# A nanobody against a phage tail assembly protein

A phenylalanine sat at the very end of the target chain, in a loop just beyond a helix, offering an aromatic ring for a binder to surround. The target was a phage tail assembly protein from Aliarcobacter butzleri, or possibly one domain of it. All structures and binding effects here were computed, so they are plausible estimates rather than measurements.

Target sequence: MNTTGSEKVKAYIGDMELEFETPLNVGGKEISKITLREPTVEDLEAVEHMESKLRQTYTIIANIGGFTVDEVRKFPSQVFMRLQEKVSPFLF

Starting nanobody: QLQLVESGGGLVQAGGSMRLSCAASGSIIDYILGWHRQAPGKQRELVAAISLVNAKYDDSVKGRFTISRDNTKNTVYLQMNSLKVEDTAVYYCARWNYYTSEADYWGQGTQVTVSS

Co-folded model of the target and the binder:
């Protein structure tokens, strides 16, 4: 019987970060960085049923970034598009 | 600016195998990368795409083609098995934008020719 090796992988990819040269205003507070934790299967499941890619995306960003959906919906479009690039591999 | 370079194409007999490589100029961690192909007189069509967590295939290649990635080499591979004459095409590597459902940063392409 030939031996077969097991596959070895990293268990975690880690946090994703976006830093700002000029602060982002979120709910009246200025922040210089957004940190998105690595999504879990539970995070993906929470948005799986949504028909809108936009809604899926801002909902998961809110959940893993520690914001409310309303806060994320008010992000500048440029900021949102950069965040969606970081999360879209998980939503694909 | 992201640059993608394909390699590995050539001539192969039907039933044979071939492996394509797509080398990126930088980190591919955040990207969905994929292969499209264009046969003579046809539009480019998605063959396969891969992210950190998922891979998707066109129905015509399921079970025959395998897409994979090596993040340390910033490279995506397409292993093509059980090749058919209808797989003959120029194969392009591109980044897939999930939000727009469009591909960009196209490579120059590599010819795959399957002879009977």

Residues are numbered sequentially along each chain, not by an antibody scheme. In the starting design, all three binding loops (CDR1, CDR2 and CDR3) met that phenylalanine, target F92. This design served as the first lead, and each mutant was made from the current lead and compared with it.

## Along the target's terminal helix

R95F replaced a CDR3 arginine that only grazed target E85. Computationally, the mutant bound far less favorably than the current lead, and it could not be placed reliably on the target. So light a contact did not explain the loss, though a positive charge near the glutamate may have mattered.

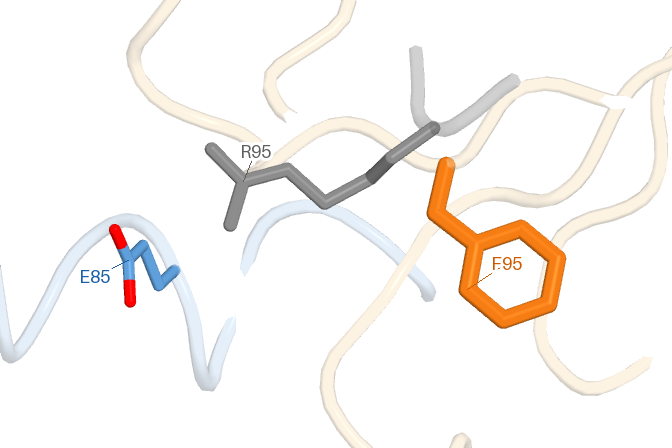
R95F beside target E85, with the old side chain in gray, the new one in orange and the target's residues in blue. Here and below, any dashes link polar atoms that lie close in one sampled model; the description keeps to bonds found in a majority of the models.

S51N altered a CDR2 serine that hydrogen-bonded to the backbone of target P89 and lay against P89 and F92. This variant was predicted to engage the target far less strongly than the current lead. No dependable binding arrangement emerged, perhaps because asparagine was too large for a spot so near the target backbone.

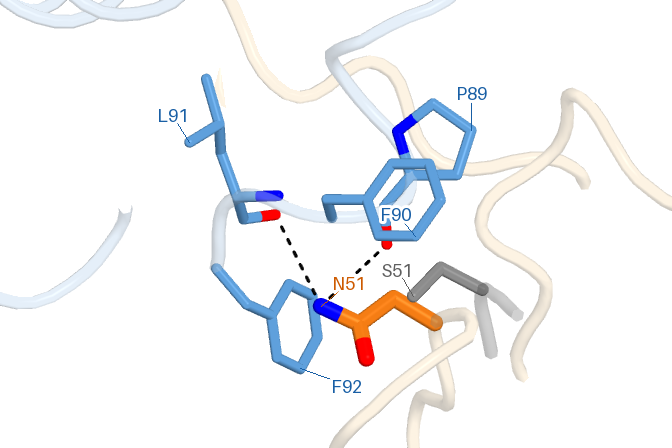
S51N with target P89, F90, L91 and F92.

D30A changed a CDR1 aspartate that rested against target K86 and formed a salt bridge with it. In the prediction, the change appeared highly detrimental to binding and left the complex uncertain. Alanine cannot pair with a lysine's charge, which suggested that the salt bridge had helped anchor CDR1.

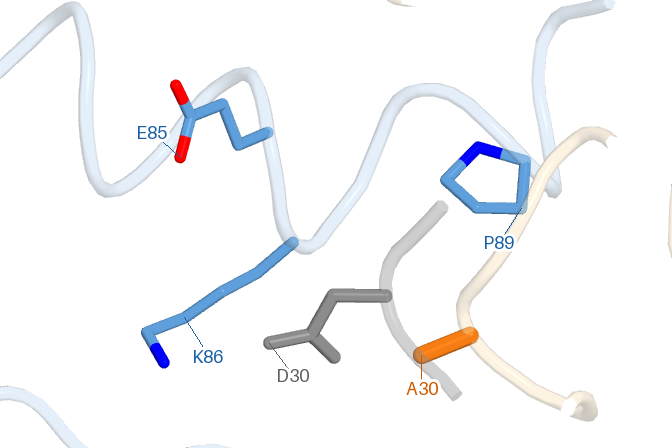
D30A with target E85, K86 and P89.

## The surfaces facing CDR2 and CDR3

Y98D replaced a CDR3 tyrosine nestled among target K53, S88, L91 and F92. The tyrosine also hydrogen-bonded to target Q56 and, through its own backbone, to K53. With aspartate there, engagement was expected to be severely impaired, and no trustworthy complex was obtained. A short, charged side chain was probably a poor partner for the target's leucine and phenylalanine.

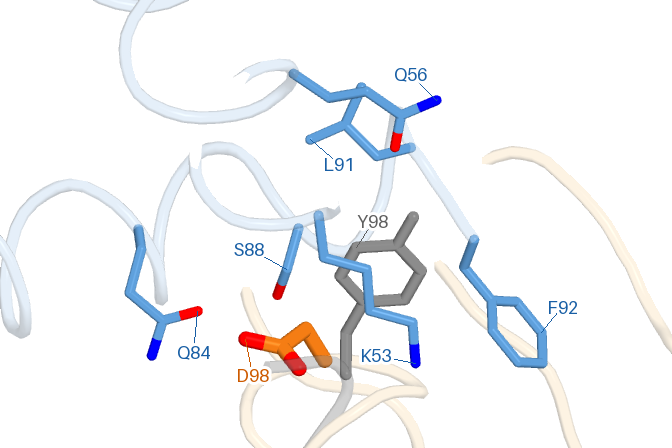
Y98D with target K53, Q56, Q84, S88, L91 and F92.

S51L put leucine in place of the serine bonded to the backbone of target P89. The mutant's computed binding compared very unfavorably with the current lead's, and its position on the target was unresolved. Polar asparagine and nonpolar leucine had fared alike, pointing to size as the likely problem.

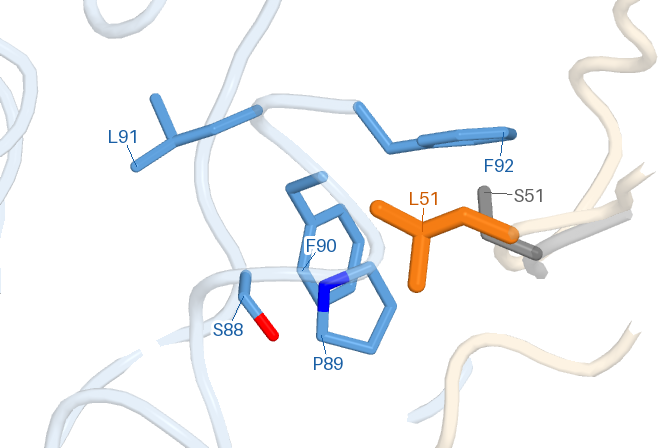
S51L with target residues S88 through F92.

Y98T exchanged the tyrosine lying against target K53, S88, L91 and F92 for threonine. The modelled variant engaged the target much more weakly than the current lead, with no credible placement. Threonine is uncharged and has a hydroxyl, so the missing ring seemed the better explanation for both results here.

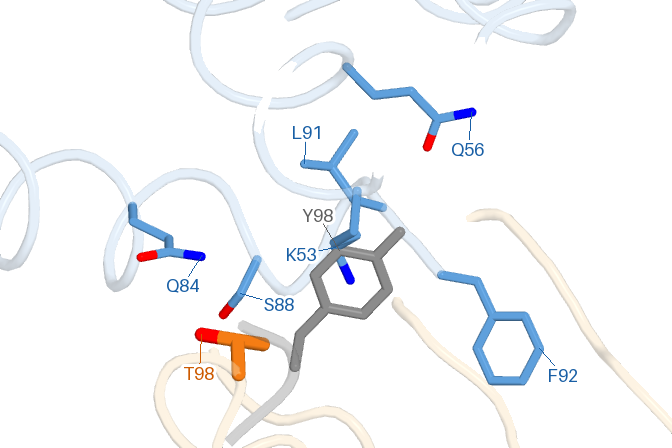
Y98T with target K53, Q56, Q84, S88, L91 and F92.

L52I swapped a CDR2 leucine that touched target I13 for its isomer. The change appeared beneficial to predicted binding and was carried forward in the new lead. Isoleucine still touched I13, so the contacts did not explain the gain. Its branch, closer to the backbone, may have steadied the loop.

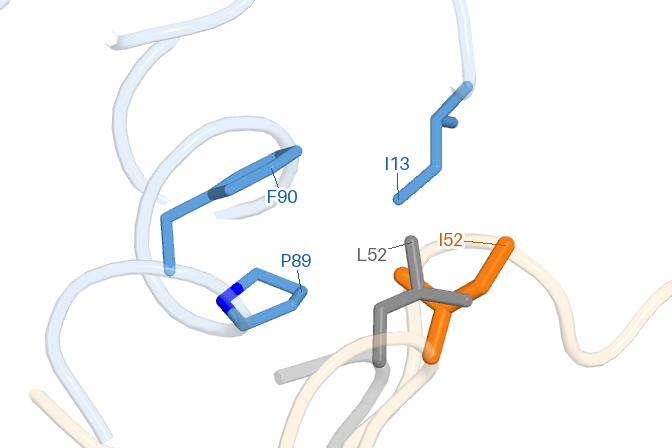
L52I with target I13, P89 and F90.

Y99N changed the neighboring tyrosine of binder Y98, which leaned on target Q84. Once the binder took on asparagine, its predicted engagement was greatly impaired, and no contacts could be assigned with confidence. The small amide probably could not cover the surface that the ring had reached.

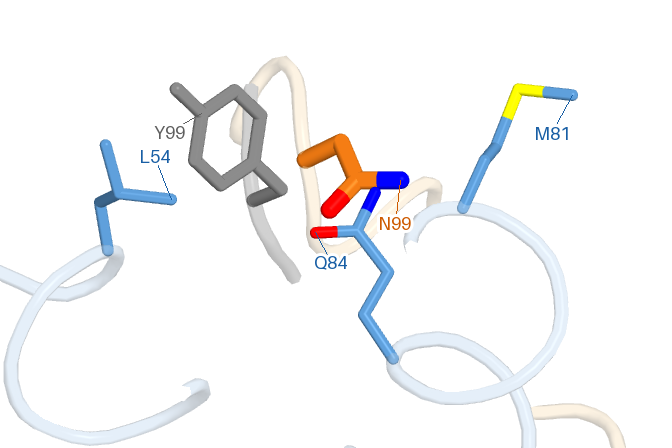
Y99N with target L54, M81 and Q84.

K56I replaced a CDR2 lysine that lay against target F92. Computationally, this binder bound less favorably than the current lead. Isoleucine kept the F92 contact, while binder Y98 lost its hydrogen bond to target Q56, though that need not have been the cause. Lysine's long, flexible chain may have fitted the ring better than a branched one.

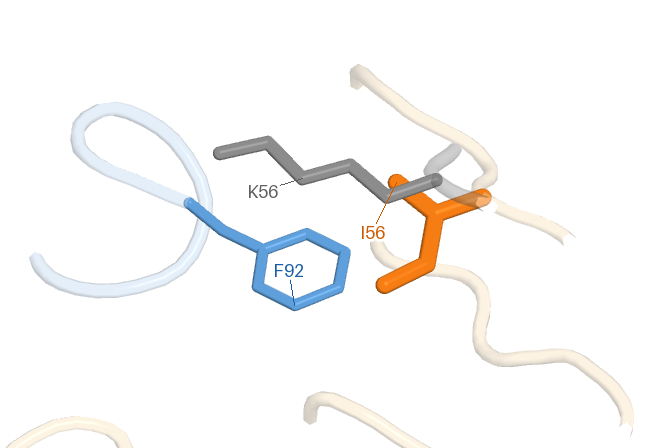
K56I beside target F92.

S51G removed the side chain of the serine that touched target P89 and bonded to its backbone. The variant was predicted to engage the target more strongly than the current lead, and it took over that role. Glycine only brushed target P89 and F92, but binder I52 now settled against P89 and made a backbone-to-backbone hydrogen bond with it, while binder I29 reached target I13. Glycine probably let the loop draw closer, consistent with the losses from larger residues here.

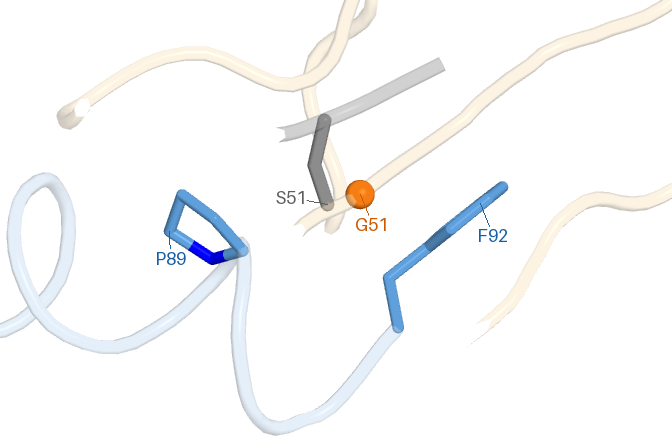
S51G with target P89 and F92.

## The helical face around E85 and S88

R95Y replaced the CDR3 arginine, which in the current lead formed a salt bridge with target E85. The change appeared severely detrimental to modelled binding and yielded no reliable complex. Neither aromatic replacement could pair with the glutamate, so lost charge was a plausible cause, although ring bulk might also have disturbed the loop.

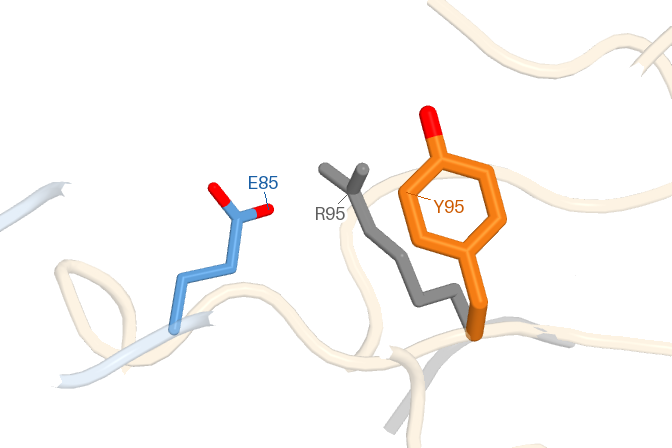
R95Y beside target E85.

Y98A substituted alanine for the tyrosine that still contacted target K53, S88, L91 and F92. Engagement was expected to be badly impaired, and the binder's placement became uncertain. Alanine could in principle have kept the backbone hydrogen bond to K53, so the result again implicated the ring.

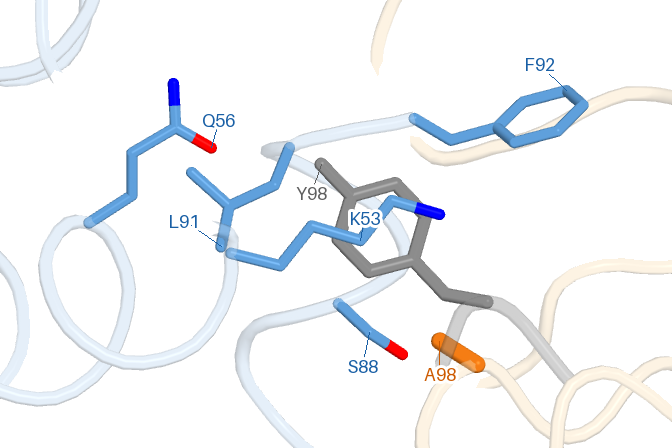
Y98A with target K53, Q56, S88, L91 and F92.

Y31F took the hydroxyl off a CDR1 tyrosine that skimmed target E85 and P89. By computation, the mutant bound comparably to the current lead, which stayed in place. Phenylalanine kept only a glancing contact with P89, suggesting that the hydroxyl had contributed little at this edge of the site.

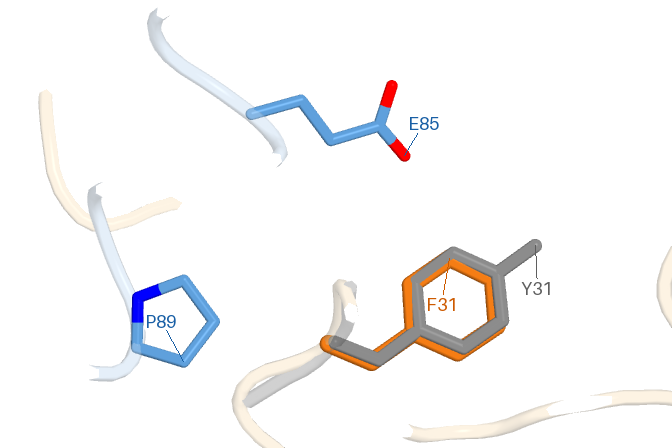
Y31F with target E85 and P89.

Y99F made the same exchange in CDR3. By now Y99 lay against target K53, T57, Q84 and S88, with hydrogen bonds to T57 and the backbone of Q84. In the model, the variant engaged the target less strongly than the current lead. Its ring touched target K53, L54 and Q84, but both hydrogen bonds were gone. The loss was milder than with asparagine, so ring and hydroxyl probably each contributed.

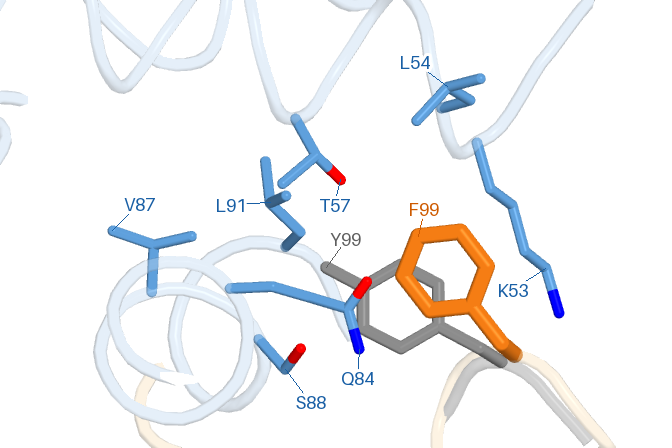
Y99F with target K53, L54, T57, Q84, V87, S88 and L91.

## Around target F92

N54F replaced a CDR2 asparagine that hydrogen-bonded to the backbone of target F92. The change appeared detrimental to computed binding. The new ring scarcely reached F92, although binder V53 gained a contact with target L44. That extra nonpolar contact apparently did not repay the lost hydrogen bond.

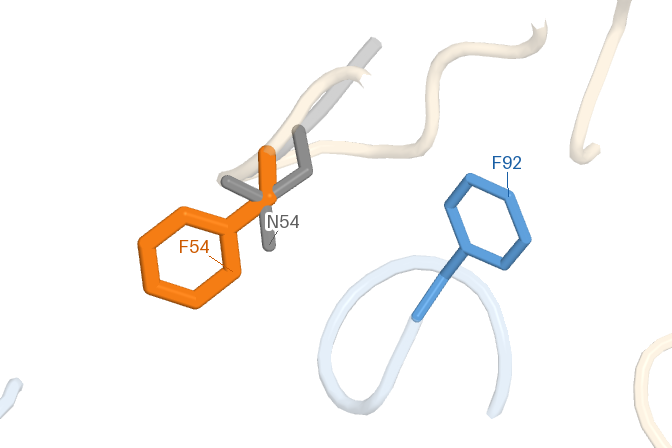
N54F beside target F92.

A49L enlarged a CDR2 alanine that sat against target F92. Engagement was predicted to be roughly preserved, and the change was not carried forward. Leucine touched F92, but binder W96 no longer did, so one nonpolar contact seemed to have been traded for another.

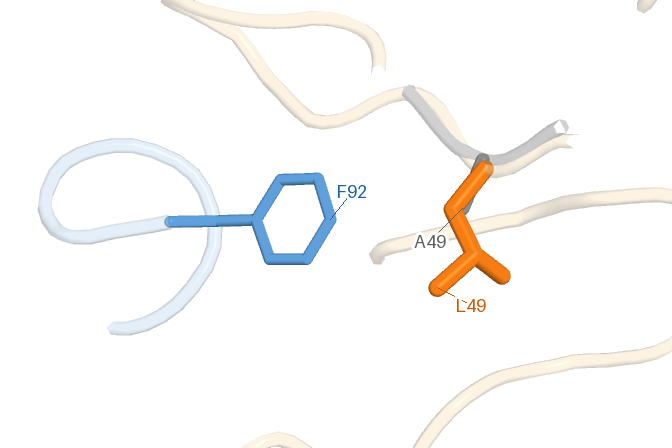
A49L beside target F92.

W96P changed that CDR3 tryptophan, which flanked target F92 in the current lead. Computationally, the mutant bound far less favorably, with no well-defined position on the target. Proline removed a broad aromatic surface and may also have distorted the loop, two effects this mutant could not separate.

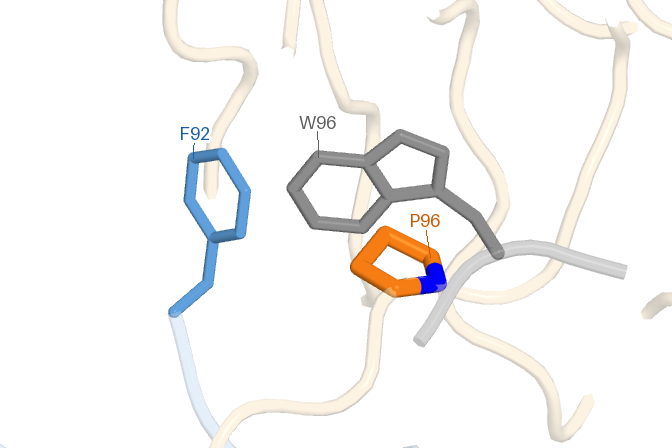
W96P beside target F92.

## Around target K53

S101D replaced a CDR3 serine that made only faint contact with target K53 in the current lead. The variant was predicted to engage the target more strongly and became the lead. Aspartate formed a salt bridge with K53, and this pairing of opposite charges likely accounted for the gain.

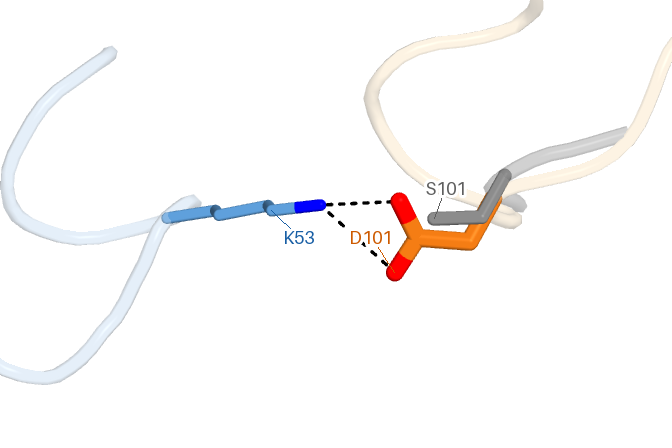
S101D beside target K53.

Y98F removed the hydroxyl from the tyrosine set among target K53, S88, L91 and F92, which in this lead hydrogen-bonded to Q56. The change appeared largely inconsequential for predicted binding and was not kept. Phenylalanine retained the ring contacts and the backbone bond to K53, losing only the bond to Q56. The ring therefore seemed to be what mattered here.

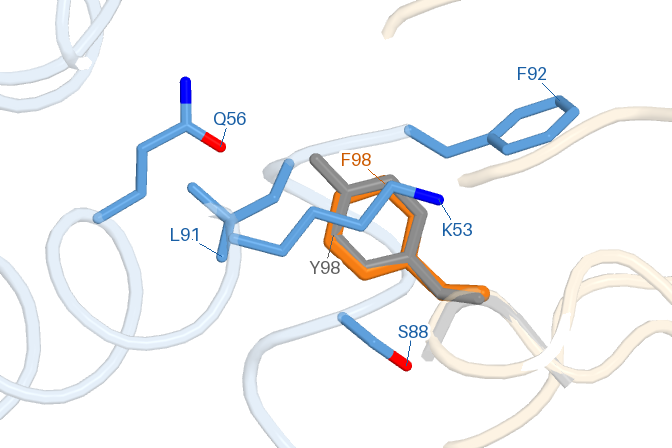
Y98F with target K53, Q56, S88, L91 and F92.

## The interface as a whole

The best design of the series carried S51G, L52I and S101D. Its predicted binding was far better than the starting design's, and its interface was modelled with confidence.

Final nanobody: QLQLVESGGGLVQAGGSMRLSCAASGSIIDYILGWHRQAPGKQRELVAAIGIVNAKYDDSVKGRFTISRDNTKNTVYLQMNSLKVEDTAVYYCARWNYYTDEADYWGQGTQVTVSS

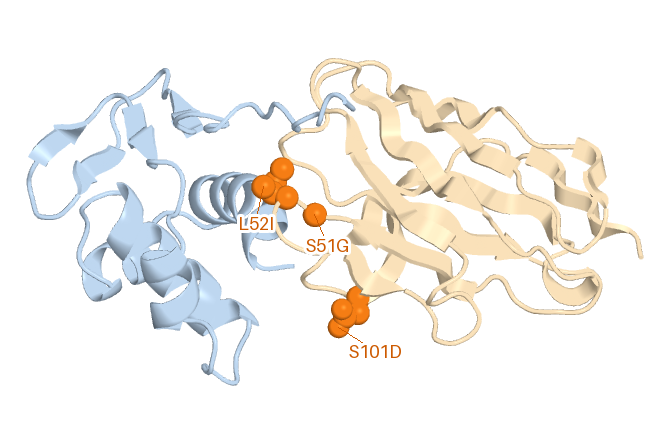
The final complex, with the target in pale blue, the binder in pale orange and the side chains that differ from the start as orange spheres.

The predictions favored a binder that gripped the target's terminal segment with CDR3 aromatics: tryptophan at 96 against target F92, tyrosine or phenylalanine at 98, and tyrosine at 99, bonded to target T57 and Q84. In CDR2 they preferred glycine at 51 and isoleucine at 52 close to target P89, with asparagine at 54 and lysine at 56 beside F92. Complementary charges bordered this core, pairing binder D30 with target K86, binder D101 with target K53 and, less certainly, binder R95 with target E85.

Phenylalanine at binder position 31 and leucine at 49 were tolerated without predicted benefit. The predictions weighed most heavily against larger side chains at 51, loss of the rings at 98 or 99, proline at 96, and the uncharged replacements tried at 30 and 95.